# Designing an antibody Fv against an ArsR family regulator

The target is a DNA-binding transcriptional regulator of the ArsR family.

Target sequence: MASTFAVLADPHRREILDVLRAGERPVNDLVDWLALTQPAVSKHLRVLREAGLVEVRRDAQRRLYRLRAEPLAEVDAWLAPYRRMWERSLDALEERLDGMDG

Starting heavy chain (HC) and light chain (LC), each numbered sequentially: VH: QVQLQQSDAELVKPGASVKISCKASGYTFTSNRMHWVKQKPEQGLEWIGYIDLSDGSTKYNEKFKGKATLTADKSSSTAYMQLNSLTSEDSAVYFCKMGRNSYWGQGTTLTVSS VL: DIVMTQSQKFMSTSLGNRVSVTCKASQNIGILLAWFQQKPGQSPKTLIYSASIRQSGVPDRFTGSGSGTDFTLTINNVQSEDLAEYFCQQGLQTTPTFGGGTKLEIK

Predicted starting complex, target first:
């Protein structure tokens, strides 16, 4: 329900997503790497899960969290026109530099 | 604020064994895993393994399997590392640390001397 | 194993200057990189984790940057207490590995 942008504004949640890019992990691996308490990590995981950015599955007696990148398409779509703007500016500069031969 | 207190420095002969302790105290833990790291004088750091204080599970660097044995006493929040069949290559400072990016213990210097 | 290389073994600088300590991973580790400071006669202290996140209590003059294979620890406005050895560590693999260290001397 909270927008992907709102959820990603928290740097700890971005940390968690970046760690999960390396593979699915139980909460104790996240706590082991992050300088956060287990309750704090669990709260962030709940927010991320409710936003569709992580999912959890049971593997025997463990819960494994993994990244779901699908909602990040919203961020990518938002950036696309800005990326095209930057690409046009760089192309125009390159064309000026190429035209500056003797 | 986690505090890690390690046992005192050891001077031992080759072939002996030693057991180094690391007691954790404090109100807030960021992890239940106690990691152990070796540092030779003027050299880099090597990860030995961890033990989870909550359930006793362990993970070892393959280089140290057979050399190091990690145990713990959950009731006292104390982790132990036993080093066997000591040689001069085992002379180092050994650190415990709670979690990968948390505070380190003060270190225990082991000197293996013939 | 992932090899972490700190090509600068020694660096010397003056108070107030900016220095950069570099660390290169032998393969892409994303942002799973930590920096440690070890002052003479002391145990290591975590400065930066996840490439750029300062540990609690670390001054703002320490900043970390990079991702993938190339990482930099930048110390702005170097102080006398920054005399130390600086190590990087990768956290991608089960067995973490460390860089060889960079000793910073302050003149």
């Amino acid at each position: 329900m909270a927008s992907t942008f709102a959820v990603l504004a928290d740097p700890h949640r971005r940390e968690i997503l970046d760690v999960l890019r390396a593979g699915e992990r139980p909460v104790n691996d996240l706590v082991d790497w992050l300088a956060l308490t287990q309750p704090a990590v669990s709260k962030h995981l709940r927010v991320l899960r409710e936003a569709g950015l992580v999912e959890v599955r049971r593997d025997a007696q463990r819960r494994l969290y993994r990244l779901r990148a699908e909602p990040l398409a919203e961020v990518d779509a938002w950036l696309a026109p800005y990326r095209r703007m930057w690409e046009r500016s760089l192309d125009a500069l390159e064309e000026r530099l190429d035209g500056m031969d003797g | 604020q986690v505090q890690l207190q390690q046992s005192d420095a050891e001077l031992v002969k080759p072939g002996a064994s030693v057991k180094i302790s690391c007691k954790a105290s404090g109100y807030t833990f960021t992890s239940n895993r106690m990691h152990w790291v070796k540092q030779k004088p003027e050299q880099g750091l090597e990860w030995i393994g961890y033990i989870d204080l909550s359930d006793g599970s362990t993970k070892y660097n393959e280089k140290f399997k057979g050399k190091a044995t990690l145990t713990a006493d959950k009731s006292s929040s104390t982790a132990y590392m036993q080093l066997n069949s000591l040689t001069s290559e085992d002379s180092a400072v050994y650190f415990c640390k709670m979690g990968r990016n948390s505070y380190w213990g003060q270190g225990t210097t082991l000197t293996v001397s013939s | 194993d992932i090899v972490m290389t700190q090509s600068q073994k020694f660096m010397s600088t003056s108070l107030g200057n900016r220095v950069s300590v570099t660390c290169k991973a032998s393969q892409n580790i994303g942002i799973l990189l930590a920096w440690f400071q070890q002052k003479p006669g002391q145990s290591p202290k975590t400065l930066i984790y996840s490439a750029s996140i300062r540990q609690s209590g670390v001054p703002d003059r320490f900043t970390g940057s990079g991702s993938g294979t190339d990482f930099t620890l930048t110390i702005n406005n170097v102080q006398s207490e920054d005399l130390a050895e600086y190590f990087c560590q990768q956290g991608l693999q089960t067995t973490p590995t460390f860089g060889g260290g960079t000793k910073l001397e302050i003149k």

All structures and binding outcomes here are computed predictions, not laboratory measurements.

## LC S50R

Problem: LC S50, in CDR-L2, hydrogen-bonds to target W33. With LC S50R, is the predicted complex more or less stable?

Solution: Much less stable. The variant cannot be placed reliably on the target, so its contacts are unknown. The site may need serine's small, neutral hydroxyl side chain.

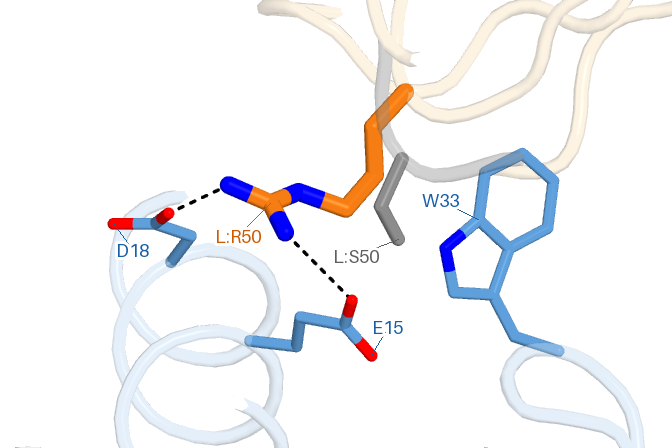
LC S50R near target E15, D18 and W33, with the old side chain gray, the new one orange and target residues blue. Each close-up shows one of several predicted models, with close polar atoms joined by dashes; a bond that most other predictions lack is treated as absent in the text.

## LC L33M

Problem: LC L33, in CDR-L1, only grazes target W33. How would you characterise the predicted effect of LC L33M on binding?

Solution: Neutral: predicted binding is essentially unaltered. Methionine also just brushes target W33, while framework residue LC Y49 loses contact with target L34. The leucine stays.

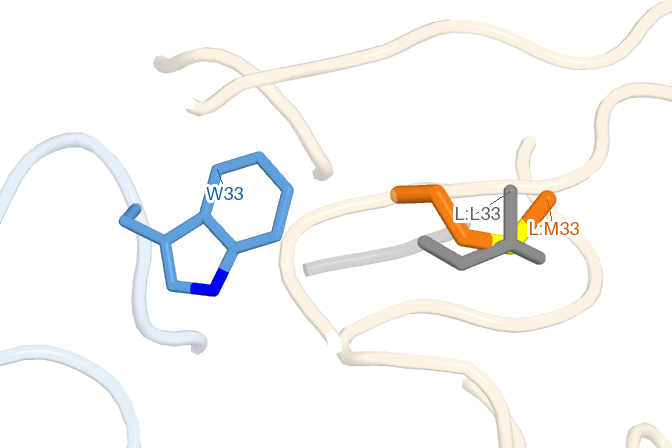
LC L33M beside target W33.

## LC L33F

Problem: LC L33F puts an aromatic ring in place of the same leucine at the fringe of target W33. Would it tighten or loosen the modelled grip?

Solution: Neither, likely. Phenylalanine makes no more of that contact than leucine or methionine, suggesting that this position lies too far out to contribute much. The mutation is not kept.

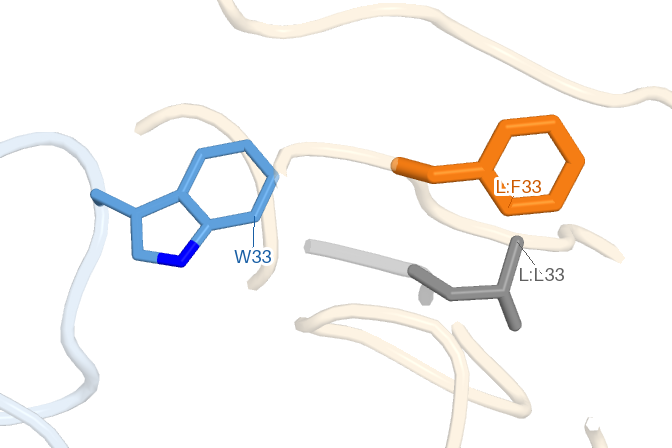
LC L33F beside target W33.

## HC T28D

Problem: HC T28, in CDR-H1, lightly touches target T37. What is the predicted binding verdict on HC T28D?

Solution: Indifferent: no real change. Aspartate makes no lasting contact, and LC Y49 slips off target A35. The threonine probably contributes little, and the starting design remains the best so far.

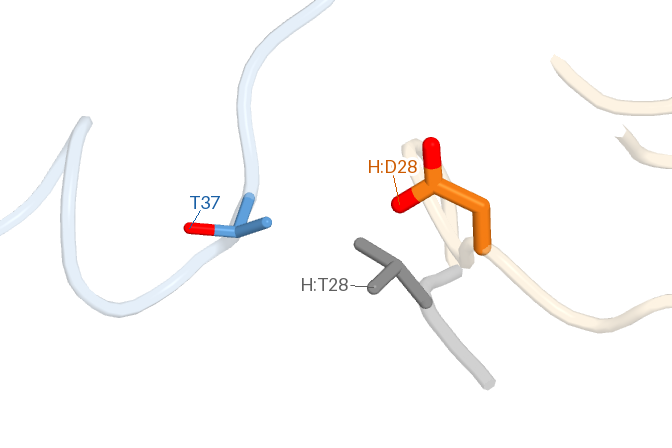
HC T28D near target T37.

## HC R100I

Problem: HC R100, in CDR-H3, forms a salt bridge and a backbone-to-backbone hydrogen bond with target D32, and rests against target W33. Does HC R100I represent an improvement in predicted binding?

Solution: No, a regression. Isoleucine keeps the backbone bond and the packing but cannot form the salt bridge. HC N101 also stops packing against target W33, and LC Y49 against target L34. Arginine, which stays, probably suits this acidic patch better.

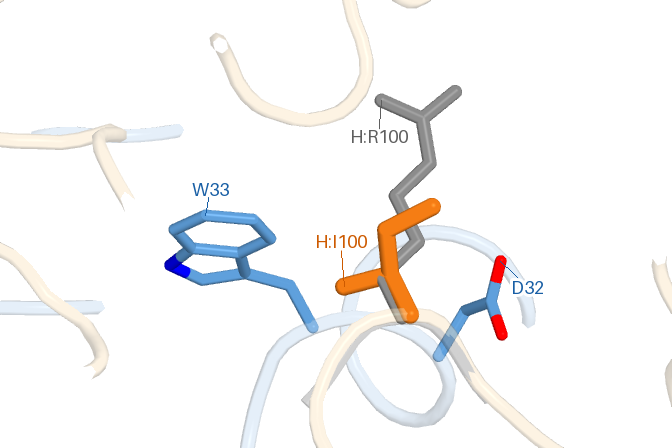
HC R100I with target D32 and W33.

## HC S102R

Problem: HC S102, in CDR-H3, has no consistent contact with the target. Is HC S102R predicted to strengthen or weaken binding?

Solution: Predicted to strengthen it. The arginine hydrogen-bonds to the backbone of target V31 and lies against target A35. HC R100 gains a salt bridge and a hydrogen bond to the backbone of target D29, though it also nears the like-charged target R25. The longer side chain seems to add a foothold and help seat the loop. This variant becomes the best design so far.

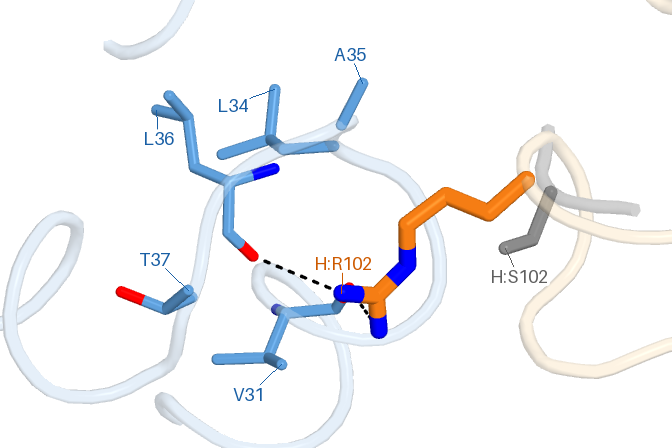
HC S102R with target V31, L34, A35, L36 and T37.

## LC L32I

Problem: LC L32, in CDR-L1, nestles against target V19 and W33. If LC L32I goes in, is the modelled complex more or less stable?

Solution: Less stable. Isoleucine keeps both contacts and adds target D18, while LC Y49 loses target A35. The contacts alone do not explain the drop; branching nearer the backbone may fit this hydrophobic patch less well. Leucine is retained.

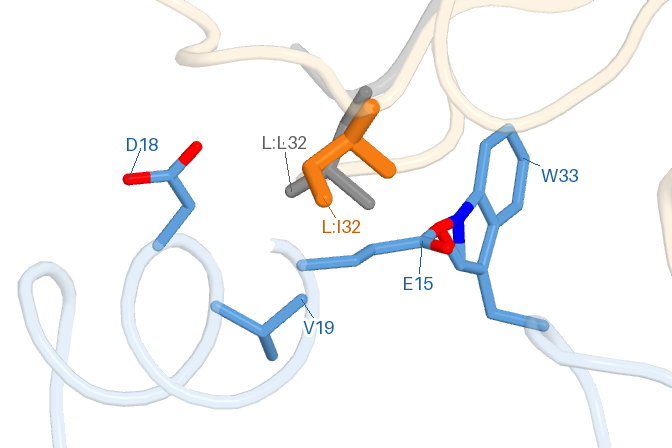
LC L32I with target E15, D18, V19 and W33, the earlier binder superimposed on the new pose.

## HC D52G

Problem: HC D52, in CDR-H2, makes only glancing contact with target N28. What effect on binding do you expect from HC D52G?

Solution: Strongly unfavourable: predicted binding suffers greatly. Glycine has no stable target contact. HC R100 and HC N101 lose hydrogen bonds to the backbones of target D29 and W33, respectively, and LC Y49 leaves target A35. The aspartate may support the surrounding loops, or glycine may make CDR-H2 too flexible. The mutation is dropped.

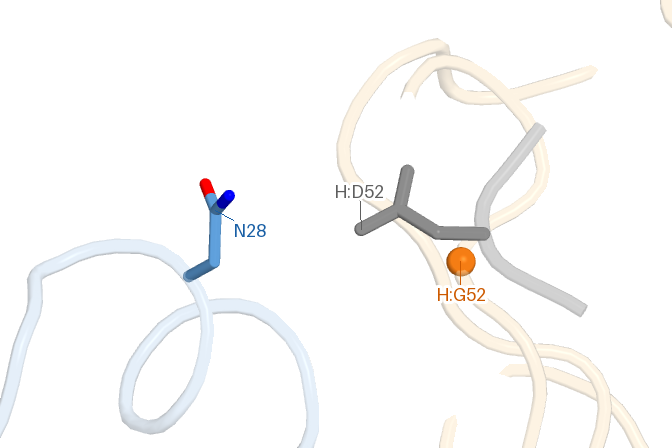
HC D52G near target N28.

## LC L32K

Problem: LC L32K replaces the leucine lying against target V19 and W33 with lysine. Would it tighten or loosen the predicted grip?

Solution: Loosen it greatly, and no dependable bound arrangement emerges. A charge is probably costly on this hydrophobic patch. Since isoleucine also falls short, both leucine's nonpolar character and its shape seem to matter, and it stays.

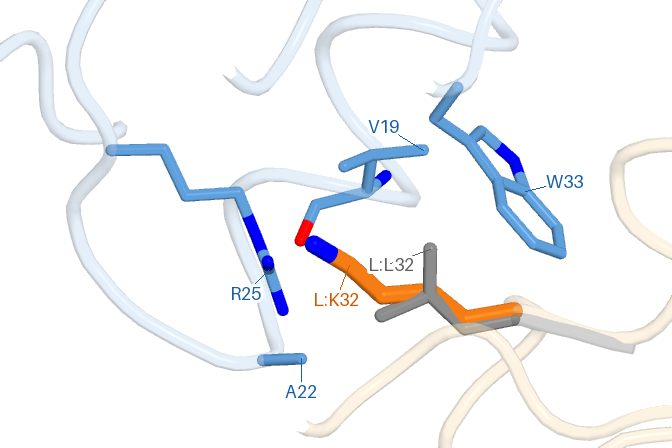
LC L32K with target V19, A22, R25 and W33, the variant superimposed on the earlier design's pose.

## HC R33Y

Problem: HC R33, in CDR-H1, forms a salt bridge with target D29 and leans on target D32. What is the modelled binding verdict on HC R33Y?

Solution: Unfavourable: weaker predicted binding. Tyrosine lies against target N28, D29 and D32. HC D52 gains a hydrogen bond to target N28, and HC R100 gains contacts with target D32. These apparently cannot make up for the lost charge pairing, so arginine stays.

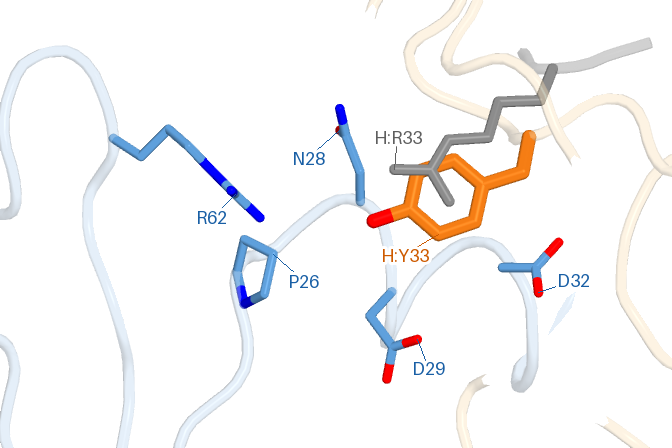
HC R33Y with target P26, N28, D29, D32 and R62.

## LC G91W

Problem: LC G91, in CDR-L3, just brushes target R25 and W33. Is LC G91W a predicted improvement in binding?

Solution: No, a large regression, with no trustworthy placement on the target. There may be no room for tryptophan so near target W33, or the loop may depend on glycine's backbone freedom. Glycine is kept.

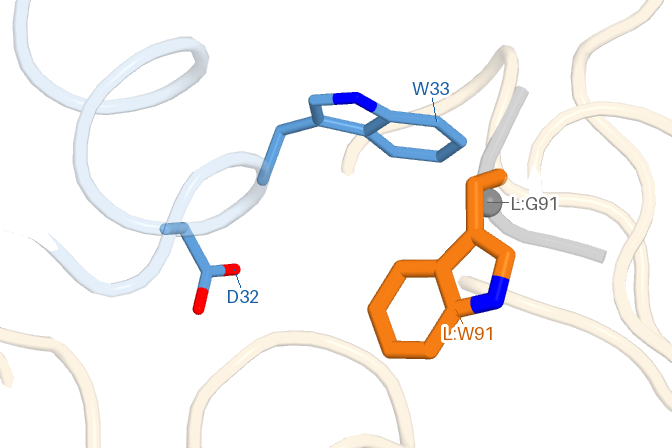
LC G91W with target D32 and W33.

## LC I31A

Problem: LC I31, in CDR-L1, sits against target D18. Is LC I31A expected to strengthen or weaken binding?

Solution: Predicted to weaken it. Alanine scarcely reaches target D18, and LC I53 loses target E15, although HC R100 gains packing against target D32. Isoleucine's bulk probably helps hold the light chain against this helix, and it stays.

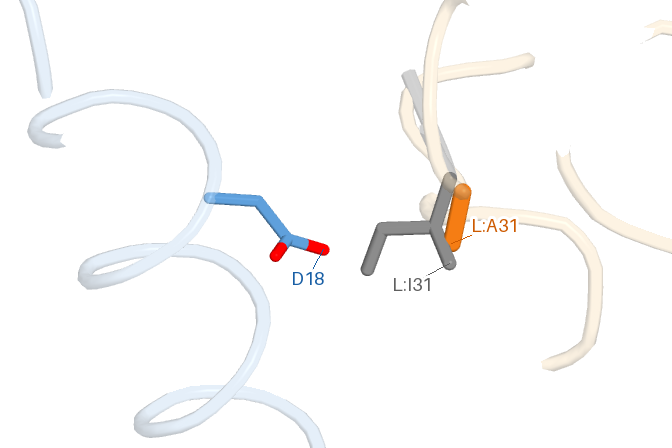
LC I31A near target D18, the earlier binder superimposed on the new pose.

## LC T94D

Problem: LC T94, in CDR-L3, has a faint contact with target D29. With LC T94D, is the computed complex more or less stable?

Solution: More stable. The new aspartate sits close to target D29, where like charges should repel, so the contacts do not explain the gain. The best design so far now carries HC S102R and LC T94D.

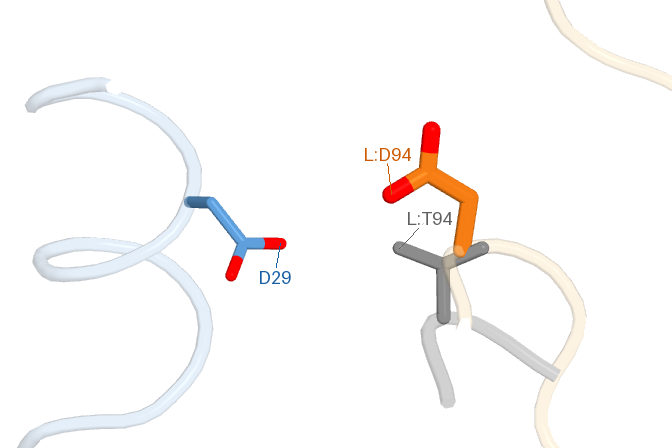
LC T94D near target D29.

## LC S50D

Problem: LC S50D places an aspartate where serine hydrogen-bonds to target W33. How would you characterise its predicted effect on binding?

Solution: Strongly unfavourable: predicted binding suffers badly, and the bound position becomes uncertain. Nearby target E15 might repel aspartate, but arginine fares very poorly too. The simpler inference is that this site needs a small, uncharged residue, and serine remains.

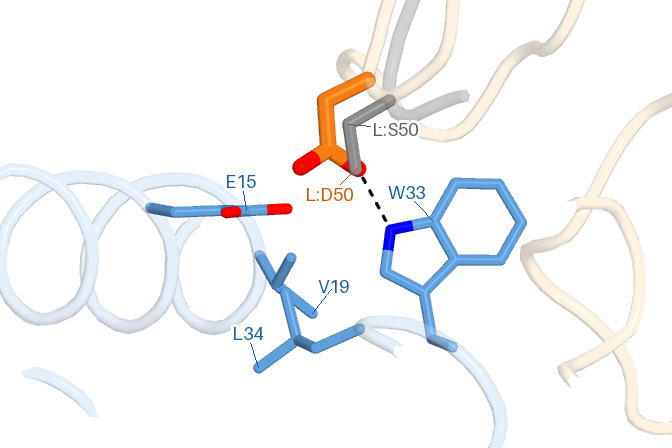
LC S50D with target E15, V19, W33 and L34.

## LC Q89D

Problem: LC Q89, in CDR-L3, makes marginal contact with target W33. Would LC Q89D tighten or loosen the modelled grip?

Solution: Neither, likely. Aspartate is just as marginal. HC R102 gains a hydrogen bond to the backbone of target L36, while HC R100 loses its salt bridges to target D29 and D32 but moves away from target R25. These shifts may cancel out. The mutation is not carried forward.

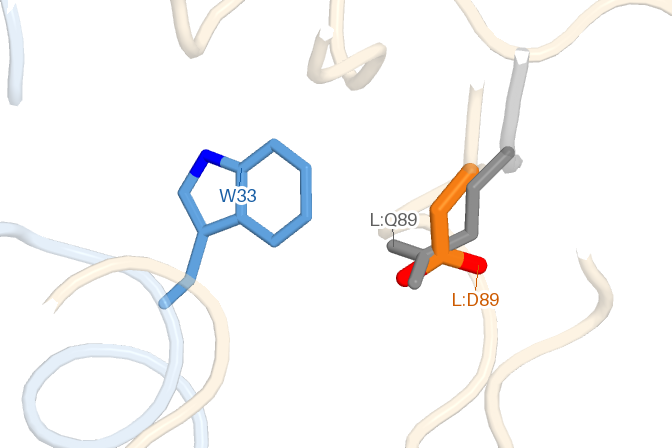
LC Q89D near target W33.

## LC G30D

Problem: LC G30, in CDR-L1, makes no persistent contact with the target. What is the predicted binding verdict on LC G30D?

Solution: Favourable: stronger predicted binding. The aspartate forms a salt bridge with target R21 and rests against target A22, though LC Y49 stops packing against target E15. Pairing with the basic residue probably drives the gain. LC G30D joins HC S102R and LC T94D in the best design so far.

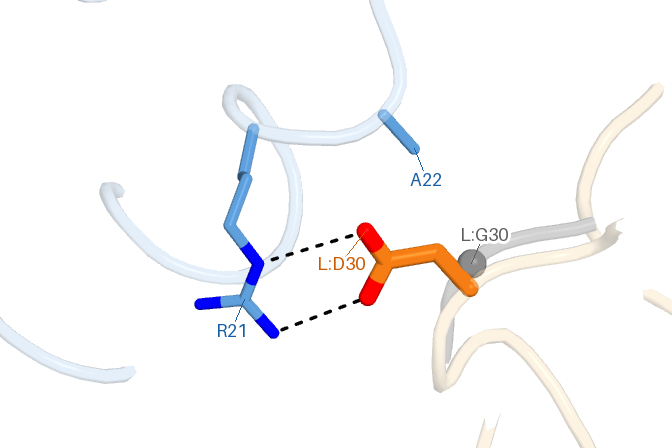
LC G30D with target R21 and A22.

## HC R102D

Problem: In the best design so far, HC R102 lies against target A35. Does HC R102D improve predicted binding?

Solution: No, it is a large regression. Aspartate finds no lasting contact and the binder shifts on the target. HC H35 stops packing against target D32, and HC R100 moves away from target R25 and loses its salt bridge with target D29. Like the original serine, aspartate probably lacks the reach, and its charge may also clash with this acidic surface. Arginine stays.

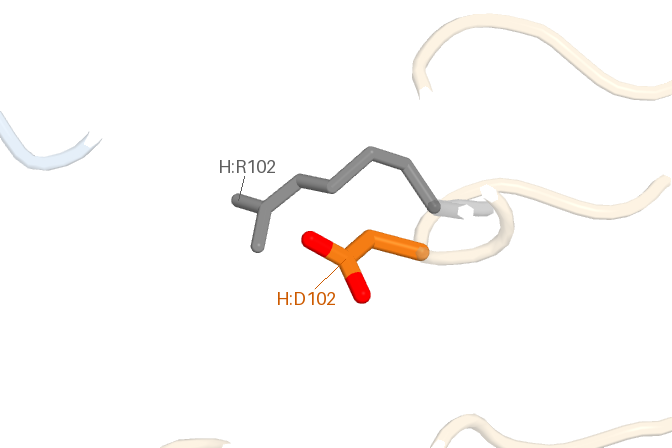
HC R102D, the earlier binder superimposed on the new pose, with no target residue near enough to draw.

## What the predictions favour

The best design overall carries HC S102R, LC T94D and LC G30D. It is predicted to bind far better than the starting design, with a confidently modelled interface.

Final sequences: VH: QVQLQQSDAELVKPGASVKISCKASGYTFTSNRMHWVKQKPEQGLEWIGYIDLSDGSTKYNEKFKGKATLTADKSSSTAYMQLNSLTSEDSAVYFCKMGRNRYWGQGTTLTVSS VL: DIVMTQSQKFMSTSLGNRVSVTCKASQNIDILLAWFQQKPGQSPKTLIYSASIRQSGVPDRFTGSGSGTDFTLTINNVQSEDLAEYFCQQGLQDTPTFGGGTKLEIK

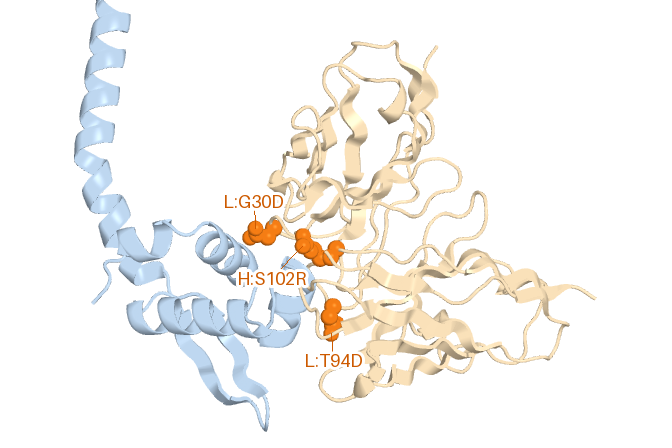
The final complex, with the target pale blue, the binder pale orange and side chains that differ from the start as orange spheres.

Around the acidic target D29 and D32, the predictions favour arginines at HC 33 and HC 100, alongside a hydrogen bond from HC H35. They also favour the reach of HC R102 towards target A35, and keeping HC D52, which hydrogen-bonds to target N28 in the final model.

Around target V19 and W33, they favour a close fit: leucine at LC 32 and a small, neutral serine at LC 50, with HC N101 bonding to the backbone of target W33. Along the helix holding target D18 and R21, they favour the bulk of LC I31 and an aspartate at LC 30 to pair with the arginine. Aspartate at LC 94 also helps, for reasons that remain unclear.

The mutations tried at HC 28, LC 33 and LC 89 make little predicted difference. The predictions argue against charges at LC 32 or LC 50, a large ring at LC 91, trimming LC I31 or HC D52, and replacing the arginines at HC 33, HC 100 and HC 102.